Scientist: The target is a bacteriocin immunity protein from Pediococcus, or possibly one domain of it.
Target sequence: MGEFTMNEKYQQLSELIGKAFFEPEFKSDPKIQNTITTAATQLHNHEDYTKIAVELSLGITNLYLTQHKVATILKTIYDFVADDADATKLDLQTRRNLGILSGYVRSPLNSDKIW
Starting minibinder: SSWERRLREEVERDTRELIREIEEETGVKFENMSEEEIRRLLRRLLKRPKFRKKLQELAGSAQLYLVIFGGKGNSVEIRFMKALLKALREAAQ

Structure prediction before any mutation:
Amino acid sequence: MGEFTMNEKYQQLSELIGKAFFEPEFKSDPKIQNTITTAATQLHNHEDYTKIAVELSLGITNLYLTQHKVATILKTIYDFVADDADATKLDLQTRRNLGILSGYVRSPLNSDKIW
Amino acid sequence: SSWERRLREEVERDTRELIREIEEETGVKFENMSEEEIRRLLRRLLKRPKFRKKLQELAGSAQLYLVIFGGKGNSVEIRFMKALLKALREAAQ
Repeated sequence: MGEFTMNEKYQQLSELIGKAFFEPEFKSDPKIQNTITTAATQLHNHEDYTKIAVELSLGITNLYLTQHKVATILKTIYDFVADDADATKLDLQTRRNLGILSGYVRSPLNSDKIW
Repeated sequence: SSWERRLREEVERDTRELIREIEEETGVKFENMSEEEIRRLLRRLLKRPKFRKKLQELAGSAQLYLVIFGGKGNSVEIRFMKALLKALREAAQ
């Protein structure tokens, strides 16, 4: 498998986010809506990809921990950004704004995948 | 991207439908109202459960629409979406 270029990562993640945005069961769930619309906005504005990946990973992890389930499209997104979701590469201000020891925890479940 | 085009079409349609529903209920004509006048009306409608739900369900889509396609122009749909987001921010205080 070849690696995606950075531009290809933005494009593919945008397509996955679009698929998630239109999932019917997400329409009335404000936590899912917030996670998806935030990522879509950041992708459109071409914000730092590592930051987008970290925030998506954290948001999807939180959905799993609070709801005990994760839709397939969200699992796909989580897996797609996994190698890039490295909070140790974020500046100190961004890490503080996330309010977590991002470099400490890949998952509260102490595993490479949370499902 | 194709999903952005779909977003534009669906949000514009949903916005027009909600505008028509409110016009039928209240007798106003949004086409004749400024963004500020619409905002004040929407603040009142957010106190009514039926409209609050519909306005809140549109909010995420409206925010993303304005990010992707910009707020250029003075169409009634754009004025409505901008007014909605302002009204919701005020109601959350």
Where does the binder sit?

Colleague: On a helical surface. From the binder's first helix, W3 hydrogen-bonds to target S14 and packs against E15, G18 and F22, while R6 meets F22 and L7 meets F21. From its third helix, S61, L64, V67 and I68 cover target F21, A40, T41 and H44. All structures and effects on binding here are computational judgments, not measurements.

Scientist: Call the best design so far the parent. One candidate has L7→I, L64→I, V67→H and I68→T, where the old residues cover target F21, A40, T41 and H44. Is predicted binding stronger or weaker?

Colleague: Much weaker, with no reliable pose. Reshaping both leucines while making two hydrophobic positions more polar probably spoils the fit, though no single edit can be blamed.

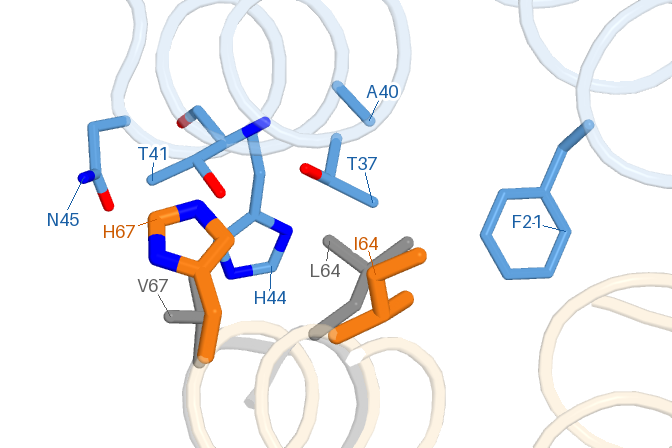
L64→I and V67→H on the parent's pose near target F21, A40, T41 and H44, with old side chains gray, new ones orange and target residues blue. Throughout, dashed lines are the polar contacts of just the one model drawn; some don't hold up in repeat predictions, and the text doesn't count them.

Scientist: Take L7→F, S61→I, L66→F and I68→F. L7 and S61 touch target F21, I68 touches H44, and L66 has no steady contact. Is computed binding increased, decreased or unchanged?

Colleague: Sharply decreased, and the binder's placement becomes uncertain. Every replacement is larger, so crowding is plausible.

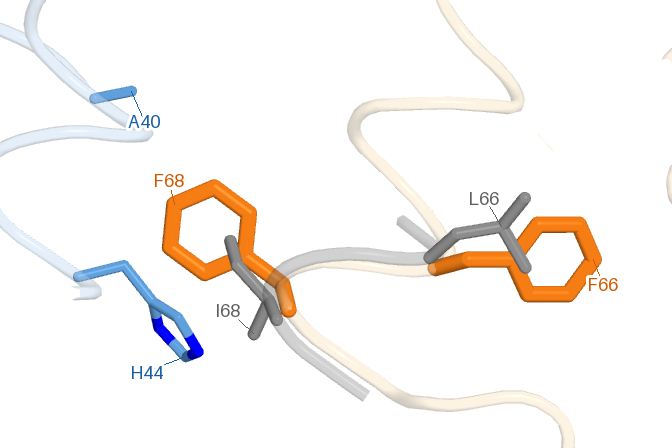
I68→F and L66→F, with target A40 and H44.

Scientist: S1 grazes target E15, and R6 lies against F22. Would S1→G with R6→N compromise the modelled hold?

Colleague: Yes, likely so, and no convincing pose emerges. Arginine's long chain can lie along an aromatic ring, and asparagine may be too short to substitute.

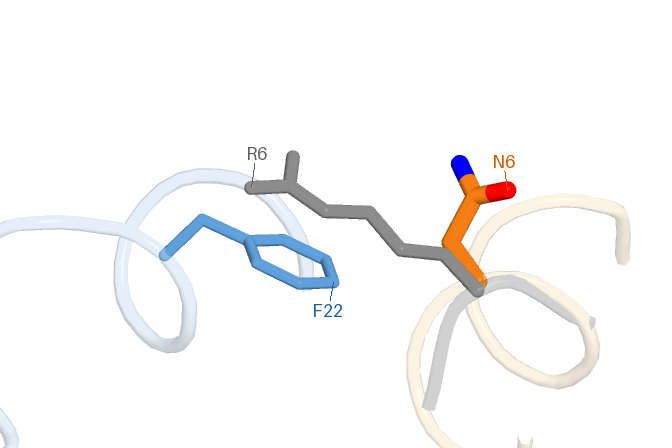
R6→N beside target F22.

Scientist: What about E10→I and L64→R? E10 skims target F22, and L64 packs against F21 and A40. Stronger or weaker in the prediction?

Colleague: Far weaker, without a dependable pose. I suspect the charge placed against nonpolar F21 and A40, although the isoleucine could contribute.

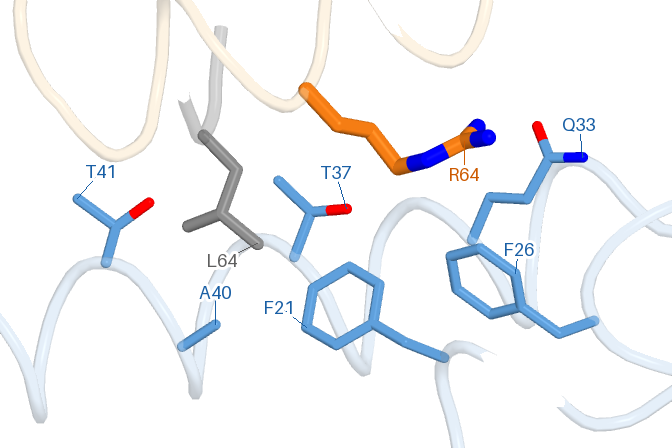
L64→R among target F21, T37, A40 and T41.

Scientist: Neither A59, in the third helix, nor M81, in the fourth, steadily touches the target. How would you classify predicted binding with A59→G and M81→K?

Colleague: Increased, so this becomes the parent. Neither new residue makes a steady contact either, so the contacts don't explain the gain.

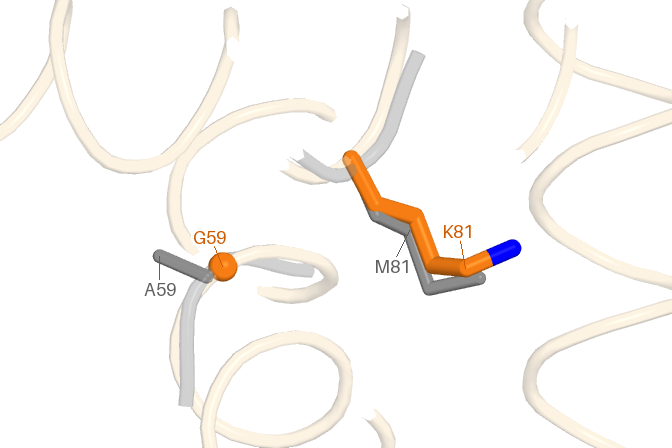
A59→G and M81→K, with no target residue close enough to draw.

Scientist: Consider E4→K, T26→E, L64→G and Y65→F. Of the old residues, only L64 keeps contact, with target F21 and A40. Is the modelled hold compromised?

Colleague: Yes, severely, and the pose is unresolved. Glycine removes the side chain covering that patch and tends to destabilize helices, which makes it the likeliest cause among these edits.

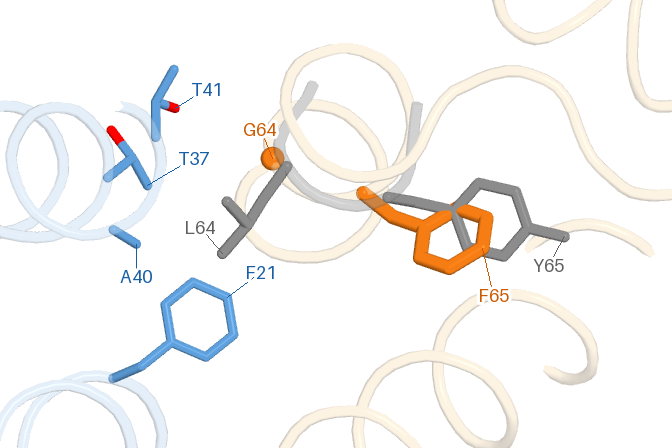
L64→G and Y65→F on the parent's pose, near target F21, T37, A40 and T41.

Scientist: Now S1→I, L7→E, S61→P and I68→F. S1 brushes target E15, L7 rests on F21, S61 only grazes F21, and I68 meets H44. Is expected binding stronger or weaker?

Colleague: Much weaker, with no trustworthy placement. Glutamate brings a charge to a hydrophobic contact, and proline interrupts a helix's backbone hydrogen bonding. Either could be enough.

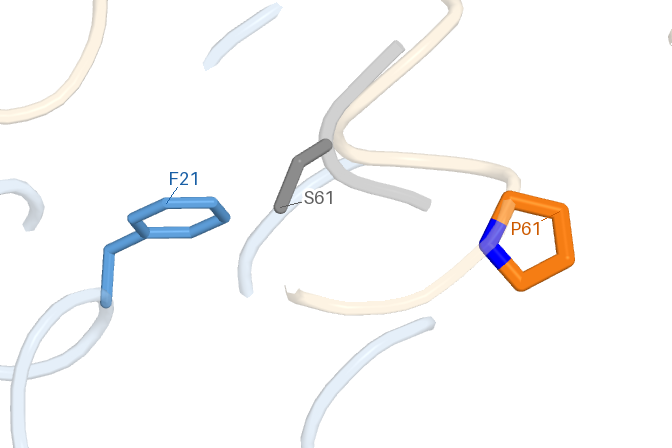
S61→P on the parent's pose, beside target F21.

Scientist: How does computed binding change with R6→M, L7→I, E10→A and I68→L? R6 and, marginally, E10 touch target F22, while L7 touches F21 and I68 touches H44.

Colleague: It decreases, and the pose is uncertain. Every replacement is nonpolar, so hydrophobicity alone seems insufficient. Isoleucine and leucine branch at different points, which may matter against these rings.

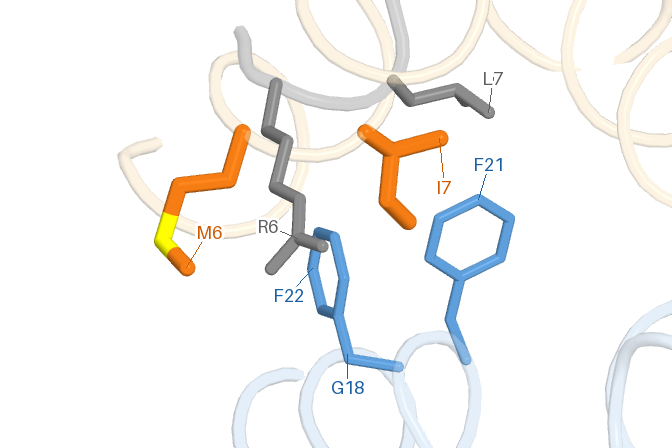
L7→I and R6→M near target G18, F21 and F22.

Scientist: S61 sits at the edge of target F21, and L64 covers F21 and A40. Would S61→Q with L64→T loosen the predicted hold?

Colleague: Yes, greatly, leaving no credible pose. Threonine is shorter and more polar than leucine and probably covers the patch poorly, though glutamine's added bulk may also interfere.

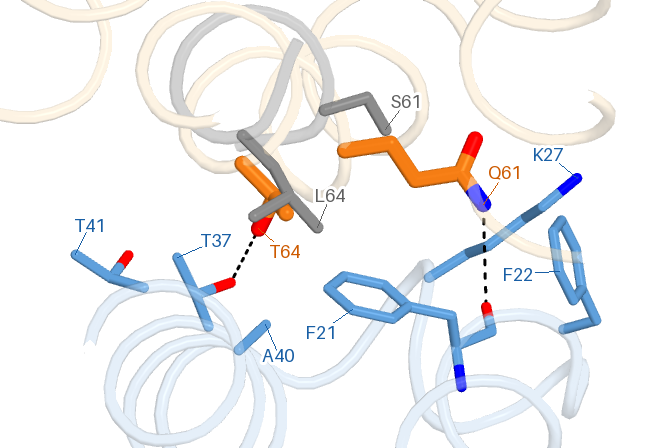
L64→T and S61→Q near target F21, F22, T37 and A40.

Scientist: Try R6→Q and I68→V, where the parent packs against target F22 and H44 respectively. Stronger or weaker, as modelled?

Colleague: Weaker, and the binder has no clear placement. Both side chains get shorter, so lost reach is a possible reason.

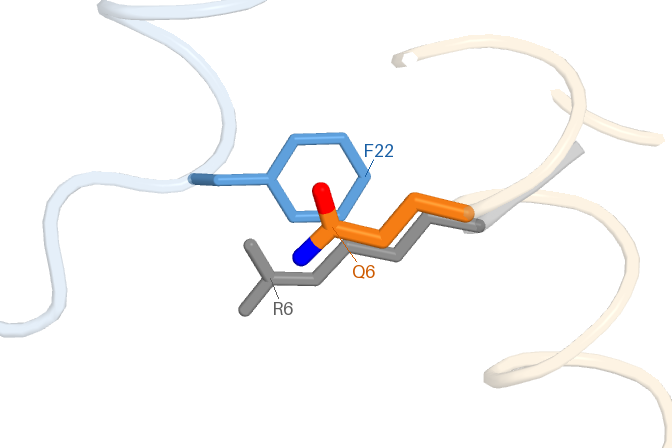
R6→Q next to target F22.

Scientist: L7 leans on target F21, and E57 just reaches K27. Classify predicted binding for L7→K with E57→F.

Colleague: Greatly decreased, with no reliable pose. Lysine puts a charge where leucine meets the ring, and phenylalanine removes an acid near the target's lysine. Both could be costly.

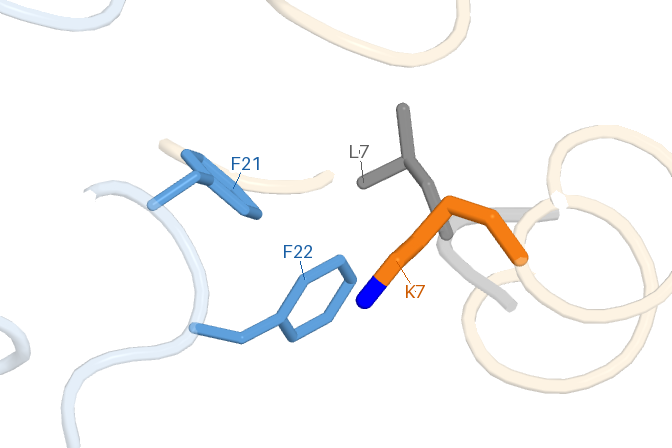
L7→K on the parent's pose, near target F21 and F22.

Scientist: Suppose R6→Q comes with V67→A. R6 touches target F22, while V67 packs against T41 and H44 and makes a backbone hydrogen bond to H44. Does the expected hold suffer?

Colleague: Yes, probably, though there is a pose to inspect. Q6 still meets F22, but A67 keeps only T41. Binder L64 adds packing on target T37, and I68 gains a backbone hydrogen bond to H44. Apparently that doesn't make up for the smaller side chains.

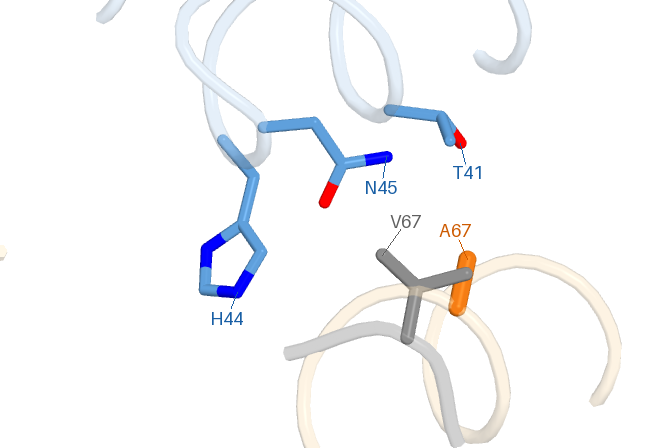
V67→A near target T41, H44 and N45.

Scientist: E4 in the first helix and A62 in the third have no steady target contact. With E4→K and A62→V, is predicted binding stronger or weaker?

Colleague: Stronger, and both edits carry forward. K4 lightly touches target S14 and H44, V62 still has no steady contact, and binder Q63 now packs against target T37. Lysine's reach may help, but the edits can't be separated. E4→K also appears in the weaker candidate with L64→G, where its companions may have masked any benefit.

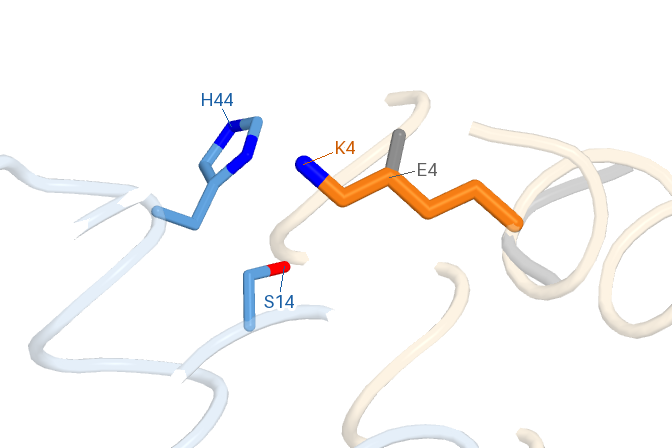
E4→K near target S14 and H44.

Scientist: Take R8→K, L64→F, V67→R and G73→S. L64 covers target F21 and A40, and V67 has its contacts with T41 and H44. R8 and the loop residue G73 have no steady ones. Is computed binding increased, decreased or unchanged?

Colleague: Increased, making this the parent. F64 keeps F21 and A40, while R67 packs against T37 and T41 and leaves H44. K8 and S73 stay out of contact. Binder K4 now hydrogen-bonds to H44, and W3 trades target F22 for packing on S14 and F21. A broad aromatic ring plausibly suits the F21 patch, and arginine can lie along the threonines, but the credit belongs to the set.

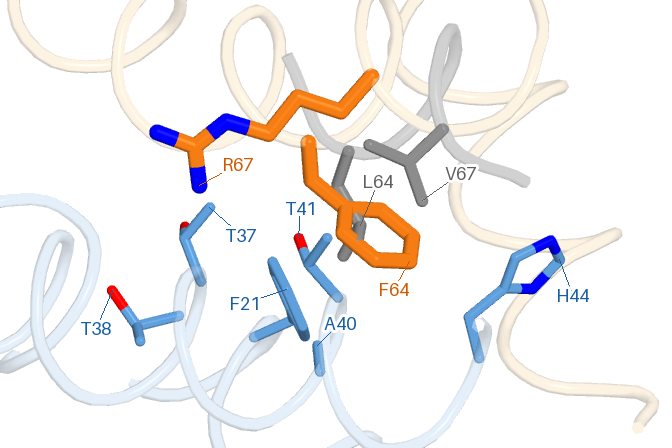
L64→F and V67→R against target F21, T37, A40, T41 and H44.

Scientist: K4 hydrogen-bonds to target H44, and I68 now touches T41 as well as H44. Would K4→E with I68→L compromise the modelled hold?

Colleague: Yes, likely so. E4 still hydrogen-bonds to H44, but L68 keeps only H44, and binder W3 loses packing on target S14 and E15. Keeping the hydrogen bond is not enough; the charge reversal or leucine's shape may shift the binder unfavorably.

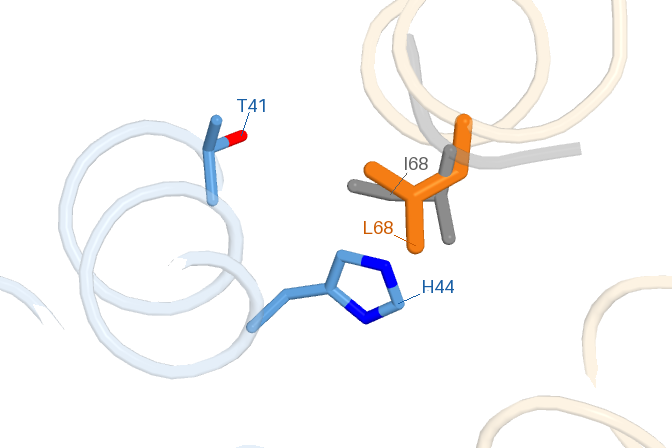
I68→L beside target T41 and H44.

Scientist: G59 and Y65, both in the third helix, lack steady contacts. With G59→A and Y65→L, is expected binding stronger or weaker?

Colleague: Stronger, so both join the parent. A59 grazes target Q33, and L65 has no steady contact. Binder Q56 and G60 gain backbone hydrogen bonds to Q33, and E10 forms a salt bridge with target K27. Packing is lost between W3 and target S14, and between Q63 and target T37. Alanine may steady the helix, but the opposite edit was also part of a gain, so its role is unclear.

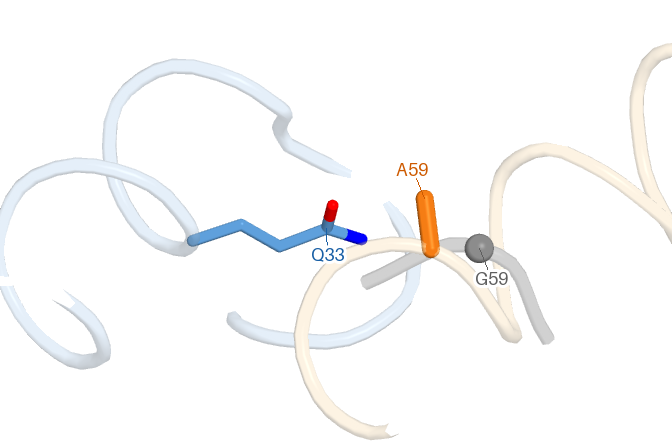
G59→A near target Q33.

Scientist: E10 now packs against target F22 alongside that K27 salt bridge, and I68 rests on H44. Classify predicted binding for E10→L with I68→S.

Colleague: About unchanged, so the parent stays. L10 keeps F22 but loses the salt bridge. S68 still touches H44 and adds a backbone hydrogen bond to it, and binder F69 joins in packing there. Gains and losses may cancel, or the salt bridge may contribute little.

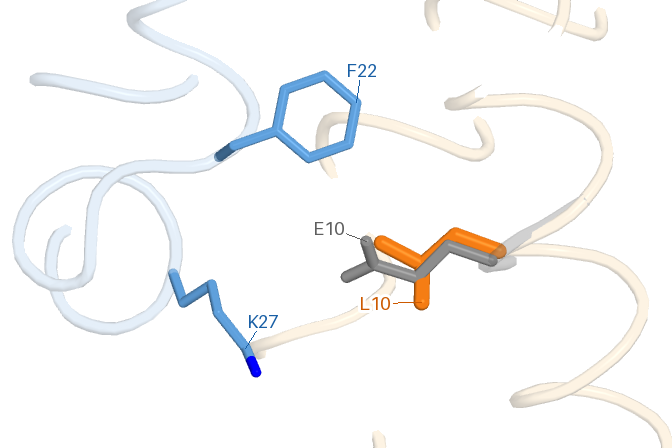
E10→L near target F22 and K27.

Scientist: W3 hydrogen-bonds to both the side chain and backbone of target S14 and covers E15, G18 and F21. E10 meets F22 and K27. Would W3→N with E10→D compromise the computed hold?

Colleague: Yes, heavily, and no dependable pose remains. Asparagine can hydrogen-bond, but it cannot replace a broad ring lying over the space glycine leaves open. Aspartate also shortens the reach toward K27, though the previous candidate suggests that bridge is dispensable, so I suspect the lost tryptophan.

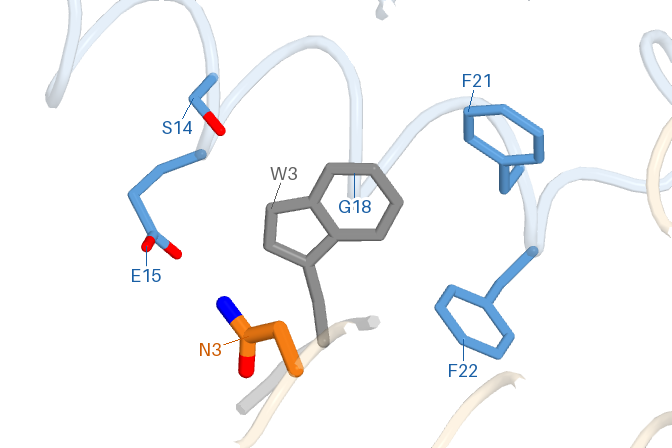
W3→N on the parent's pose, near target S14, E15, G18, F21 and F22.

Scientist: Which design comes out best overall?

Colleague: The parent formed by G59→A and Y65→L. It is predicted to bind far better than the start, with a confidently modelled interface. It carries E4→K, R8→K, A62→V, L64→F, Y65→L, V67→R, G73→S and M81→K, with position 59 back to alanine.
Final sequence: SSWKRRLKEEVERDTRELIREIEEETGVKFENMSEEEIRRLLRRLLKRPKFRKKLQELAGSVQFLLRIFGGKSNSVEIRFKKALLKALREAAQ

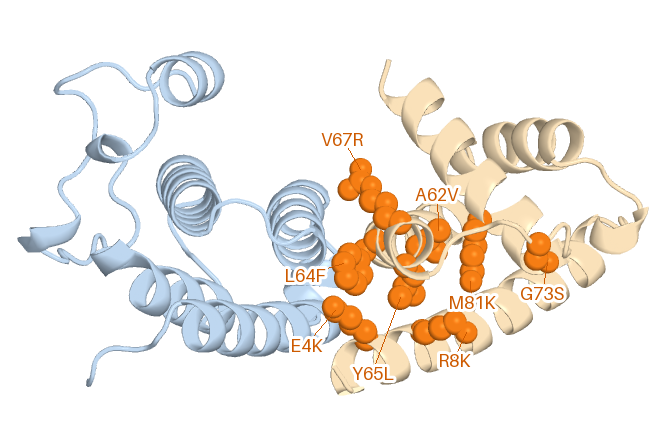
The final complex, with the target pale blue, the binder pale orange and side chains that differ from the start as orange spheres.

Scientist: So what does this target want from a binder?

Colleague: The predictions favor a hydrophobic center around target F21 and F22. That means tryptophan at binder position 3, covering G18 and bonding to S14, leucine at 7, and a large nonpolar residue at 64, with phenylalanine in the best design spanning target F21, A40 and T41.

Around that center, they favor long side chains: binder R6 along target F22, K4 bonding to H44, and R67 bonding to T41. Binder E10 and E57 meet target K27, and the third helix's backbone engages Q33. Isoleucine at binder 68 suits target H44, although serine there together with leucine at 10 does about as well.

They disfavor charged, small or beta-branched residues at binder 64, and every candidate replacing W3, R6, L7 or S61 fares worse, including the one with proline in the helix. Since all these edits come in groups, each preference is an inference about predicted binding.